User: The target is a PerC family transcriptional regulator from Escherichia coli, possibly just one domain of it.

Target sequence: MIEDSKAFELEARGFYRRAAARWADVIMLVNSDEEREQAVKRRSACIRKVKGVTINRKTGKLQKFTGSHQSCTF

Starting nanobody, numbered sequentially along the chain: QVQLVESGGGSVQAGGSLRLSCAASGSISSIDNMGWFRQAPGKEREGVAALNTGDGRTYYADSVKGRFTVSLDNAKNTVYLQMNSLKPEDTALYYCAALELTRYSDGRSRVNDYWGQGTQVTVSA

Folding the sequences together gives this model.
Amino acid sequence: MIEDSKAFELEARGFYRRAAARWADVIMLVNSDEEREQAVKRRSACIRKVKGVTINRKTGKLQKFTGSHQSCTF
Amino acid sequence: QVQLVESGGGSVQAGGSLRLSCAASGSISSIDNMGWFRQAPGKEREGVAALNTGDGRTYYADSVKGRFTVSLDNAKNTVYLQMNSLKPEDTALYYCAALELTRYSDGRSRVNDYWGQGTQVTVSA
């Protein structure tokens, strides 16, 4: 399992846009397909958290997450 | 500890070429991958090209594929980025980066990365 302390710290602080950007750097630099796939999954999870919403597929309207997390201020 | 020093940046007209160099020094025997990133003013940093130092596999961003070539000189511990057919949108601060992975017996892989200070590339219309 791939671990990146910079991305983990950003995720722990709720800075998911920055964490996704960090995982994108890792994706570019890792040299195994398995570790790259793990990093891609981590980045996708961060992107979903940045949005904080989903689109209702039947109505096309936004639905918010019911959980709480700290948003990035930038 | 690894140090990376970029060079070769400068100003060039659209359609021109530049070659960037990234000299690596220090504890470089464990470096698995080296690559180039760029950041234009007001934009997020993006990966440009990368090279696996073991098997020589290369990766390119779609926006540079066919125009840029990354290569390695093992004797000099230097990675190059040959940039051809340059466009104004290639204007950015270009960073060299290197990565090593520490593998643990339990299957974890920890990222260690190193970055240069950056070299400016400016492409005039």

Advisor: All structures and outcomes here are computed by a structural model, so they are plausible but have not been checked by measurement.

User: What does Leu101→Ile do in the binder's CDR3?

Advisor: It comes out behind the starting design in the prediction. Leucine only grazes the target's Asn31 and Glu35, and with isoleucine the complex cannot be placed reliably. Such light contacts do not explain the loss. The starting design remains the template.

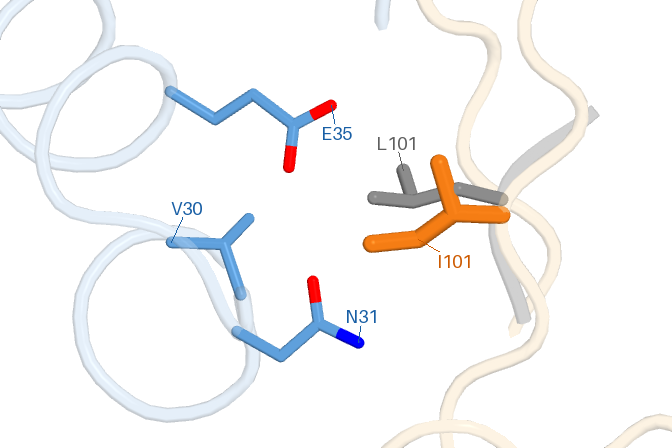
Leu101→Ile near the target's Val30, Asn31 and Glu35, with the old side chain gray, the new one orange and target residues blue. Dashes in these pictures mark polar contacts in a single prediction; some don't hold up in repeat predictions, and the text doesn't count them.

User: What about Asn33→Arg in CDR1 with Ser109→Pro in CDR3?

Advisor: This design is far inferior by the score, and its binding arrangement is uncertain. In the template, Asn33 hydrogen-bonds to the backbone of the target's Leu29, while Ser109 pairs backbones with the target's Met1 and Glu3 and bonds to Glu35. Arginine may be too long, and proline lacks a backbone NH, so either could be responsible.

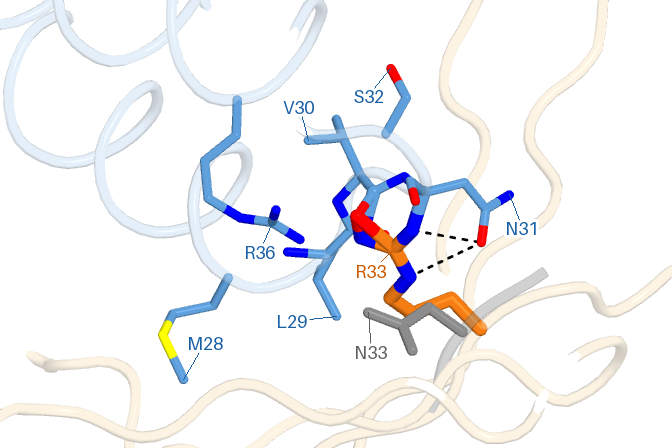
Asn33→Arg beside the target's Met28 to Ser32 and Arg36.

User: And Tyr104→Asp, in CDR3?

Advisor: It is predicted to bind more weakly, with no dependable placement on the target. Tyr104 has no consistent target contact to lose, so the contacts leave this unexplained.

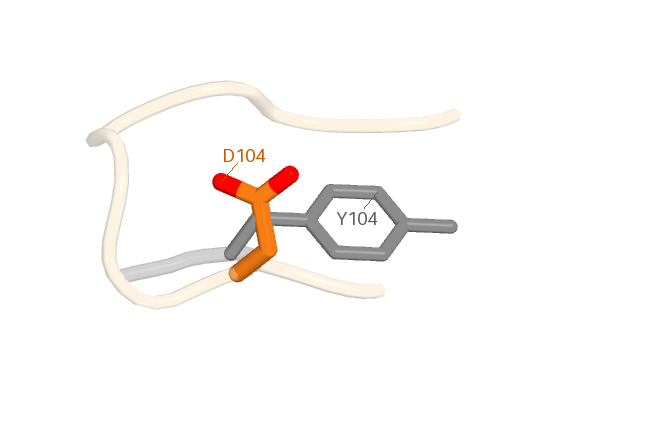
Tyr104→Asp, with no target residue close enough to draw.

User: Suppose Asn33→Arg is paired with Asp113→Gln in CDR3.

Advisor: The pair falls far behind in the prediction, and the model cannot settle on a complex. The binder's Asp113 forms salt bridges with the target's Lys6 and Arg22, which neutral glutamine cannot do. That is a plausible cost, but it cannot be separated from replacing Asn33.

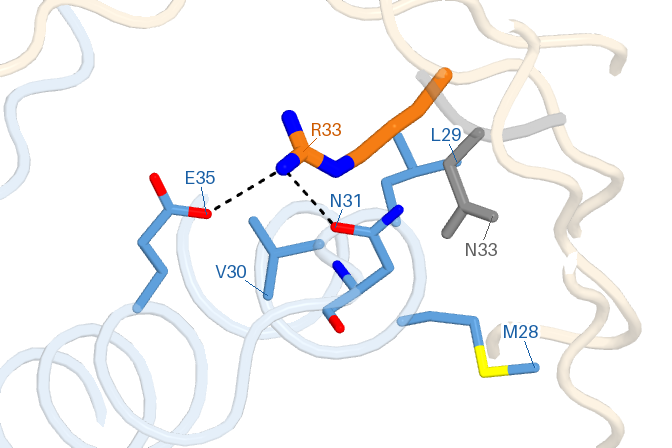
Asn33→Arg near the target's Met28 to Asn31 and Glu35.

User: How does Tyr59→Ile in CDR2 fare with Leu99→Ser in CDR3?

Advisor: This design is far superior by the score and becomes the template. Tyrosine rests against the target's Arg36, whereas isoleucine meets both Arg36 and the hydrophobic Met28. Serine keeps leucine's contact with the target's Leu29 and adds a hydrogen bond to its backbone.

Elsewhere, the binder's Asn33 bonds to the target's Met28 backbone and Asp113 reaches Leu29, while Ala97 eases off Leu29 and Val111 leaves Ile2. The gain may reflect a better fit around the target's Met28 and Leu29, though neither edit can be credited alone.

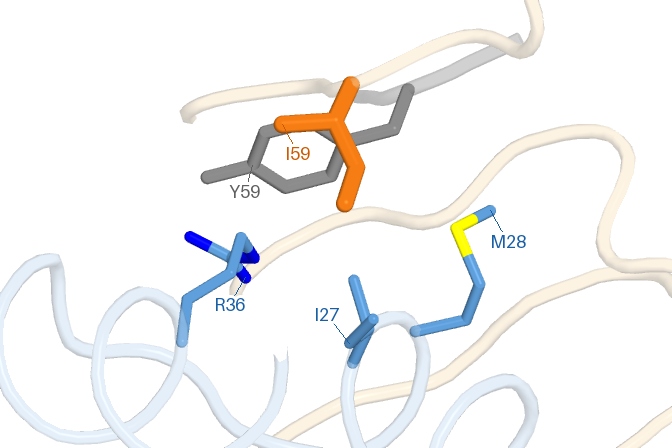
Tyr59→Ile beside the target's Ile27, Met28 and Arg36.

User: What happens with Asp32→Trp in CDR1 and Ala50→Gly in CDR2?

Advisor: Predicted binding is much weaker than the template's. Tryptophan lies against the target's Asn31, which aspartate only brushes, but glycine gives up most of alanine's contact with the target's Met28. The binder's Val111 regains the target's Ile2, while Asp113 comes close to the like-charged Asp4. Lost packing and repulsion may outweigh the added contacts.

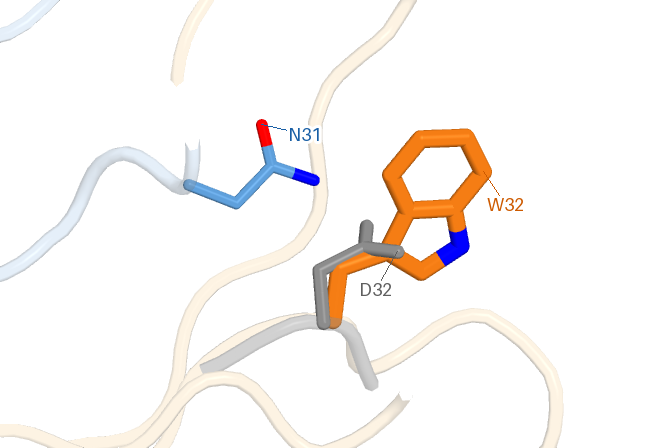
Asp32→Trp next to the target's Asn31.

User: And Asn33→Tyr with Ala97→Phe, at the base of CDR3?

Advisor: The design comes out far behind, with no reliable predicted arrangement. Asn33 bonds to the target's Met28 backbone and touches Leu29, and Ala97 sits just within reach of that same leucine. Two aromatic rings may be more than this space can hold.

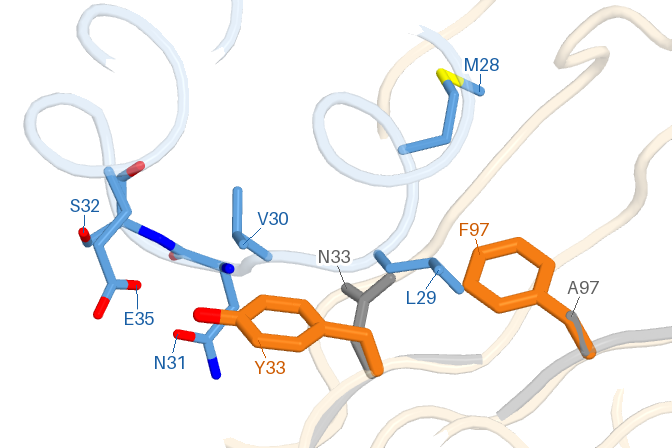
Asn33→Tyr and Ala97→Phe, laid onto the earlier design's pose, near the target's Met28 to Ser32 and Glu35.

User: What about Ser99→Val and Arg108→Gln, both in CDR3?

Advisor: By the score this is much inferior, and its position on the target is unresolved. Valine has no hydroxyl to bond with the target's Leu29 backbone, and glutamine has no charge to keep arginine's salt bridge with the target's Glu3. Either loss could matter.

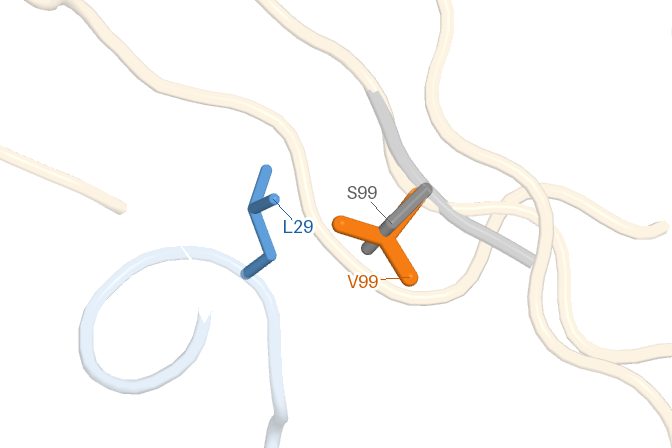
Ser99→Val, laid onto the earlier design's pose, beside the target's Leu29.

User: How about Ile59→Thr with Gly107→Ser in CDR3?

Advisor: It is predicted to bind far more weakly, and no trustworthy complex emerges. Threonine offers less hydrophobic surface than isoleucine for the target's Met28 and Arg36. Gly107 makes a backbone hydrogen bond with the target's Met1, and a side chain might disturb that loop shape. The two effects cannot be told apart.

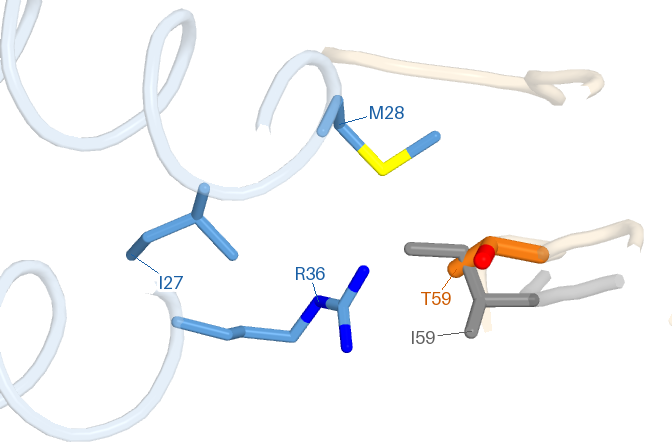
Ile59→Thr near the target's Ile27, Met28 and Arg36.

User: What do Asn33→Phe and the CDR3 edit Arg110→Leu do together?

Advisor: They put the design far behind in the prediction, with its placement in doubt. Phenylalanine cannot make asparagine's side-chain bond to the target's Met28 backbone, and leucine cannot keep Arg110's salt bridge with the target's Glu3. Every replacement of Asn33 so far accompanies a large loss, though always alongside another edit.

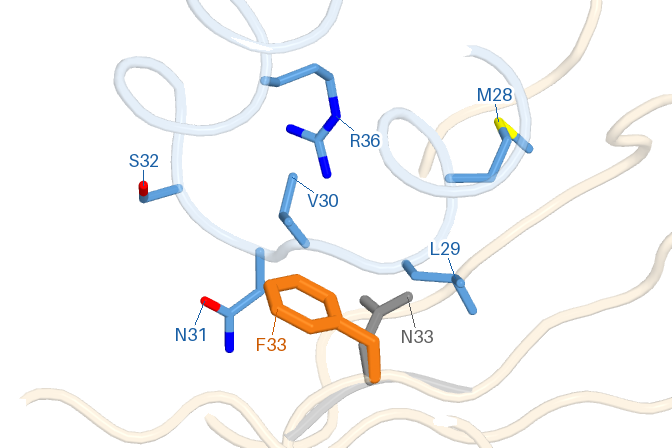
Asn33→Phe, laid onto the earlier design's pose, near the target's Met28 to Ser32 and Arg36.

User: And Leu101→Phe alone?

Advisor: This design is far inferior by the score. In the current template, Leu101 nestles against the target's Val30 and Asn31. Phenylalanine keeps Val30 but trades Asn31 for Ile2 and Glu35, and the binder shifts. Its Asn33 loses the bond to the target's Met28 backbone, and its Asn52 loses hold of Asn31. The larger ring appears to gain contacts by displacing its neighbors.

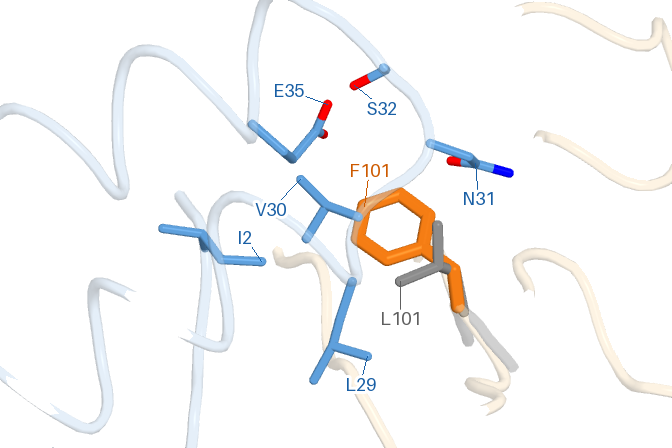
Leu101→Phe among the target's Ile2, Leu29 to Ser32 and Glu35.

User: What about Thr53→Pro in CDR2 with Ser109→Val?

Advisor: It is about level in the prediction, so the template stays. Neither residue at binder position 53 contacts the target steadily. Valine preserves serine's backbone bonds with the target's Met1 and Glu3, and exchanges the Glu35 hydrogen bond for hydrophobic contact with Ile2. The binder's Asn52 also loses its bond to the target's Asn31 backbone. This suggests that backbone pairing matters more at position 109 than the hydroxyl does.

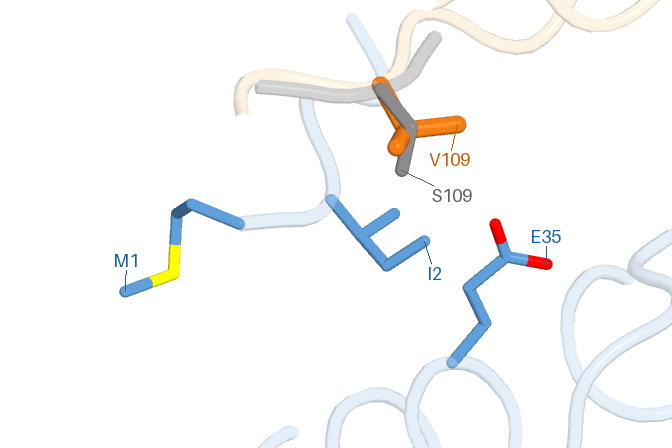
Ser109→Val beside the target's Met1, Ile2 and Glu35.

User: How do Ile59→Asp and the CDR3 edit Arg103→Lys compare?

Advisor: Together they are predicted to bind more weakly than the template. Aspartate forms a salt bridge with the target's Arg36 but gives up isoleucine's packing against it and Met28. Lysine keeps arginine's salt bridge with the target's Glu35 but drops its hydrogen bond to Asn31. The new charge pair apparently does not make up for those combined losses.

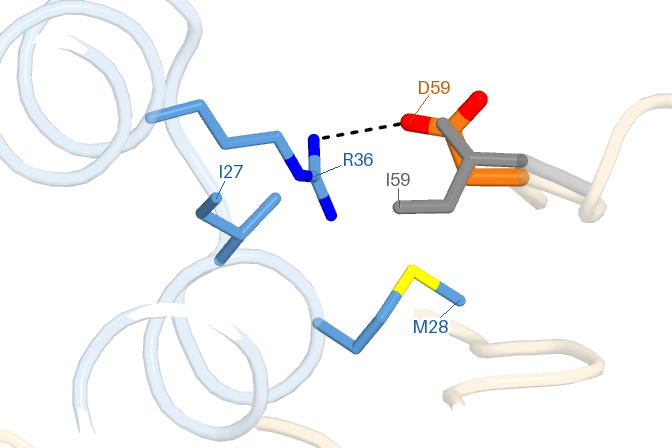
Ile59→Asp near the target's Ile27, Met28 and Arg36.

User: What does Val111→Trp do in CDR3?

Advisor: It comes out far behind, and the model finds no convincing way to seat it. Valine lies against the target's Leu29, within the stretch of CDR3 that runs along the target's N-terminus. Tryptophan is also hydrophobic, but probably too bulky to fit there.

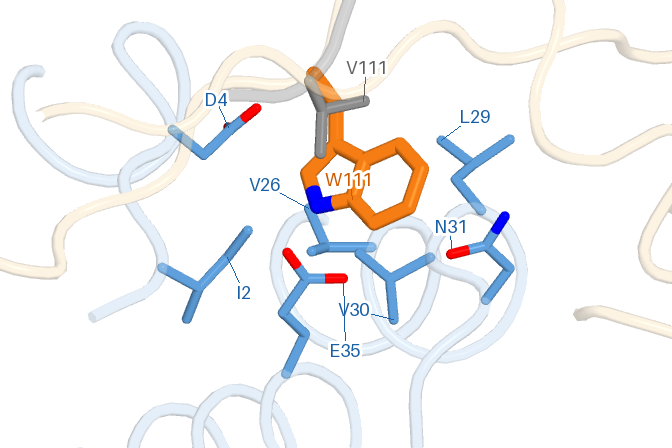
Val111→Trp, laid onto the earlier design's pose, among the target's Ile2, Asp4, Val26, Leu29 to Asn31 and Glu35.

User: And Leu101→Ile on the current template?

Advisor: Here it is superior by the score, and the design becomes the template. Isoleucine touches the target's Val30 and Asn31 just as leucine does, and the binder's Asn52 loses its bond to the Asn31 backbone, so the contacts do not account for the gain. The same edit sets the starting design back, which suggests that its value depends on the Ile59 and Ser99 background, where position 101 sits closer against the target.

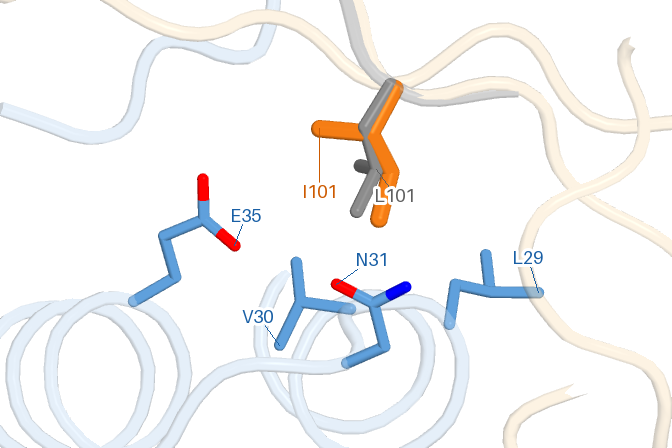
Leu101→Ile beside the target's Leu29 to Asn31 and Glu35.

User: What about Ser99→Tyr?

Advisor: Binding is predicted to be much weaker, and the arrangement becomes uncertain. Serine fits against the target's Leu29 and bonds to its backbone. Tyrosine also has a hydroxyl, but at the far end of a large ring, probably out of position for that bond. Together with the leucine and valine designs, this points to a preference for a small polar side chain.

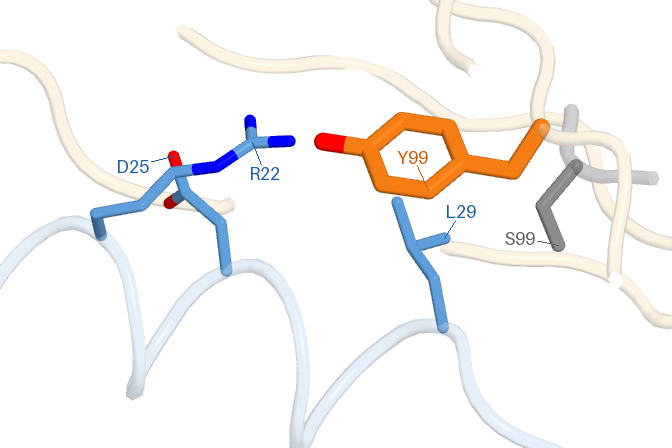
Ser99→Tyr near the target's Arg22, Asp25 and Leu29.

User: How does Asp32→Asn fare with Arg108→Lys?

Advisor: The design comes out ahead in the prediction and becomes the template. Asparagine keeps the backbone hydrogen bond that Asp32 now makes with the target's Asn31, and lysine keeps arginine's contact and salt bridge with the target's Glu3. Nearby, the binder's Asn33 gains a bond to the target's Leu29 backbone and Trp115 reaches Leu29, while Ser99 loses its packing there but stays hydrogen-bonded. This resettling may explain the gain, but neither edit is tested alone.

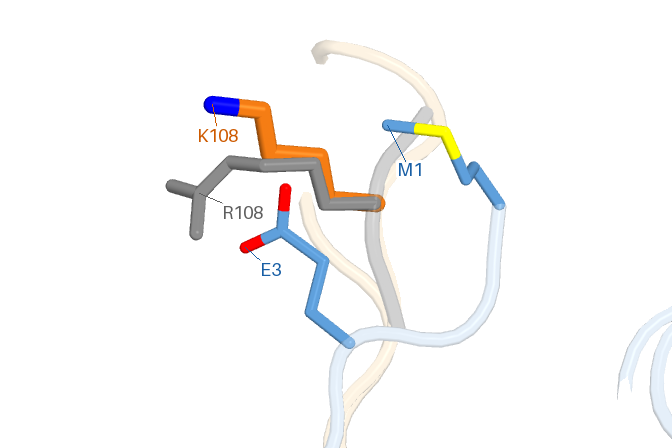
Arg108→Lys beside the target's Met1 and Glu3.

User: Which design is best overall?

Advisor: That one, which is far superior to the starting design by the score and has a confidently predicted interface. It carries Asp32→Asn, Tyr59→Ile, Leu99→Ser, Leu101→Ile and Arg108→Lys.

Final sequence: QVQLVESGGGSVQAGGSLRLSCAASGSISSINNMGWFRQAPGKEREGVAALNTGDGRTIYADSVKGRFTVSLDNAKNTVYLQMNSLKPEDTALYYCAASEITRYSDGKSRVNDYWGQGTQVTVSA

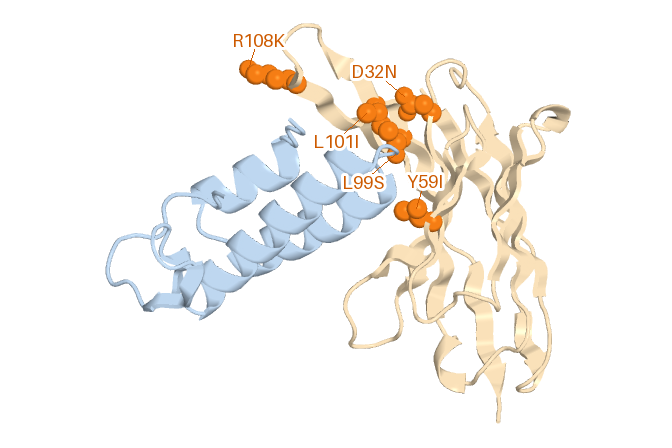
The whole final complex, with the target pale blue, the binder pale orange and side chains that differ from the start as orange spheres.

User: So what does this target want from a binder?

Advisor: The predictions favor a close fit around the target's Met28 to Asn31. Small polar side chains at binder positions 33 and 99 bond to the target's backbone there. Medium-sized hydrophobic ones cover the side chains: Ile59 at Met28, Val111 at Leu29 and Ile101 at Val30, supported by the framework's Phe37 and Trp115.

Around that core, the favored design matches charges. The binder's Arg45 meets the target's Asp25, Arg57 meets Asp33, Arg103 meets Glu35, Lys108 and Arg110 meet Glu3, and Asp113 meets Lys6 and Arg22. The binder's Gly107 and residue 109 pair backbones with the target's N-terminus, and either serine or valine appears workable at 109.

The predictions disfavor large aromatic rings at binder positions 99, 101 and 111. With less certainty, because the edits come in pairs, they also argue against replacing Asn33, putting proline at 109, making position 59 small and polar, or removing the charges at 108, 110 and 113.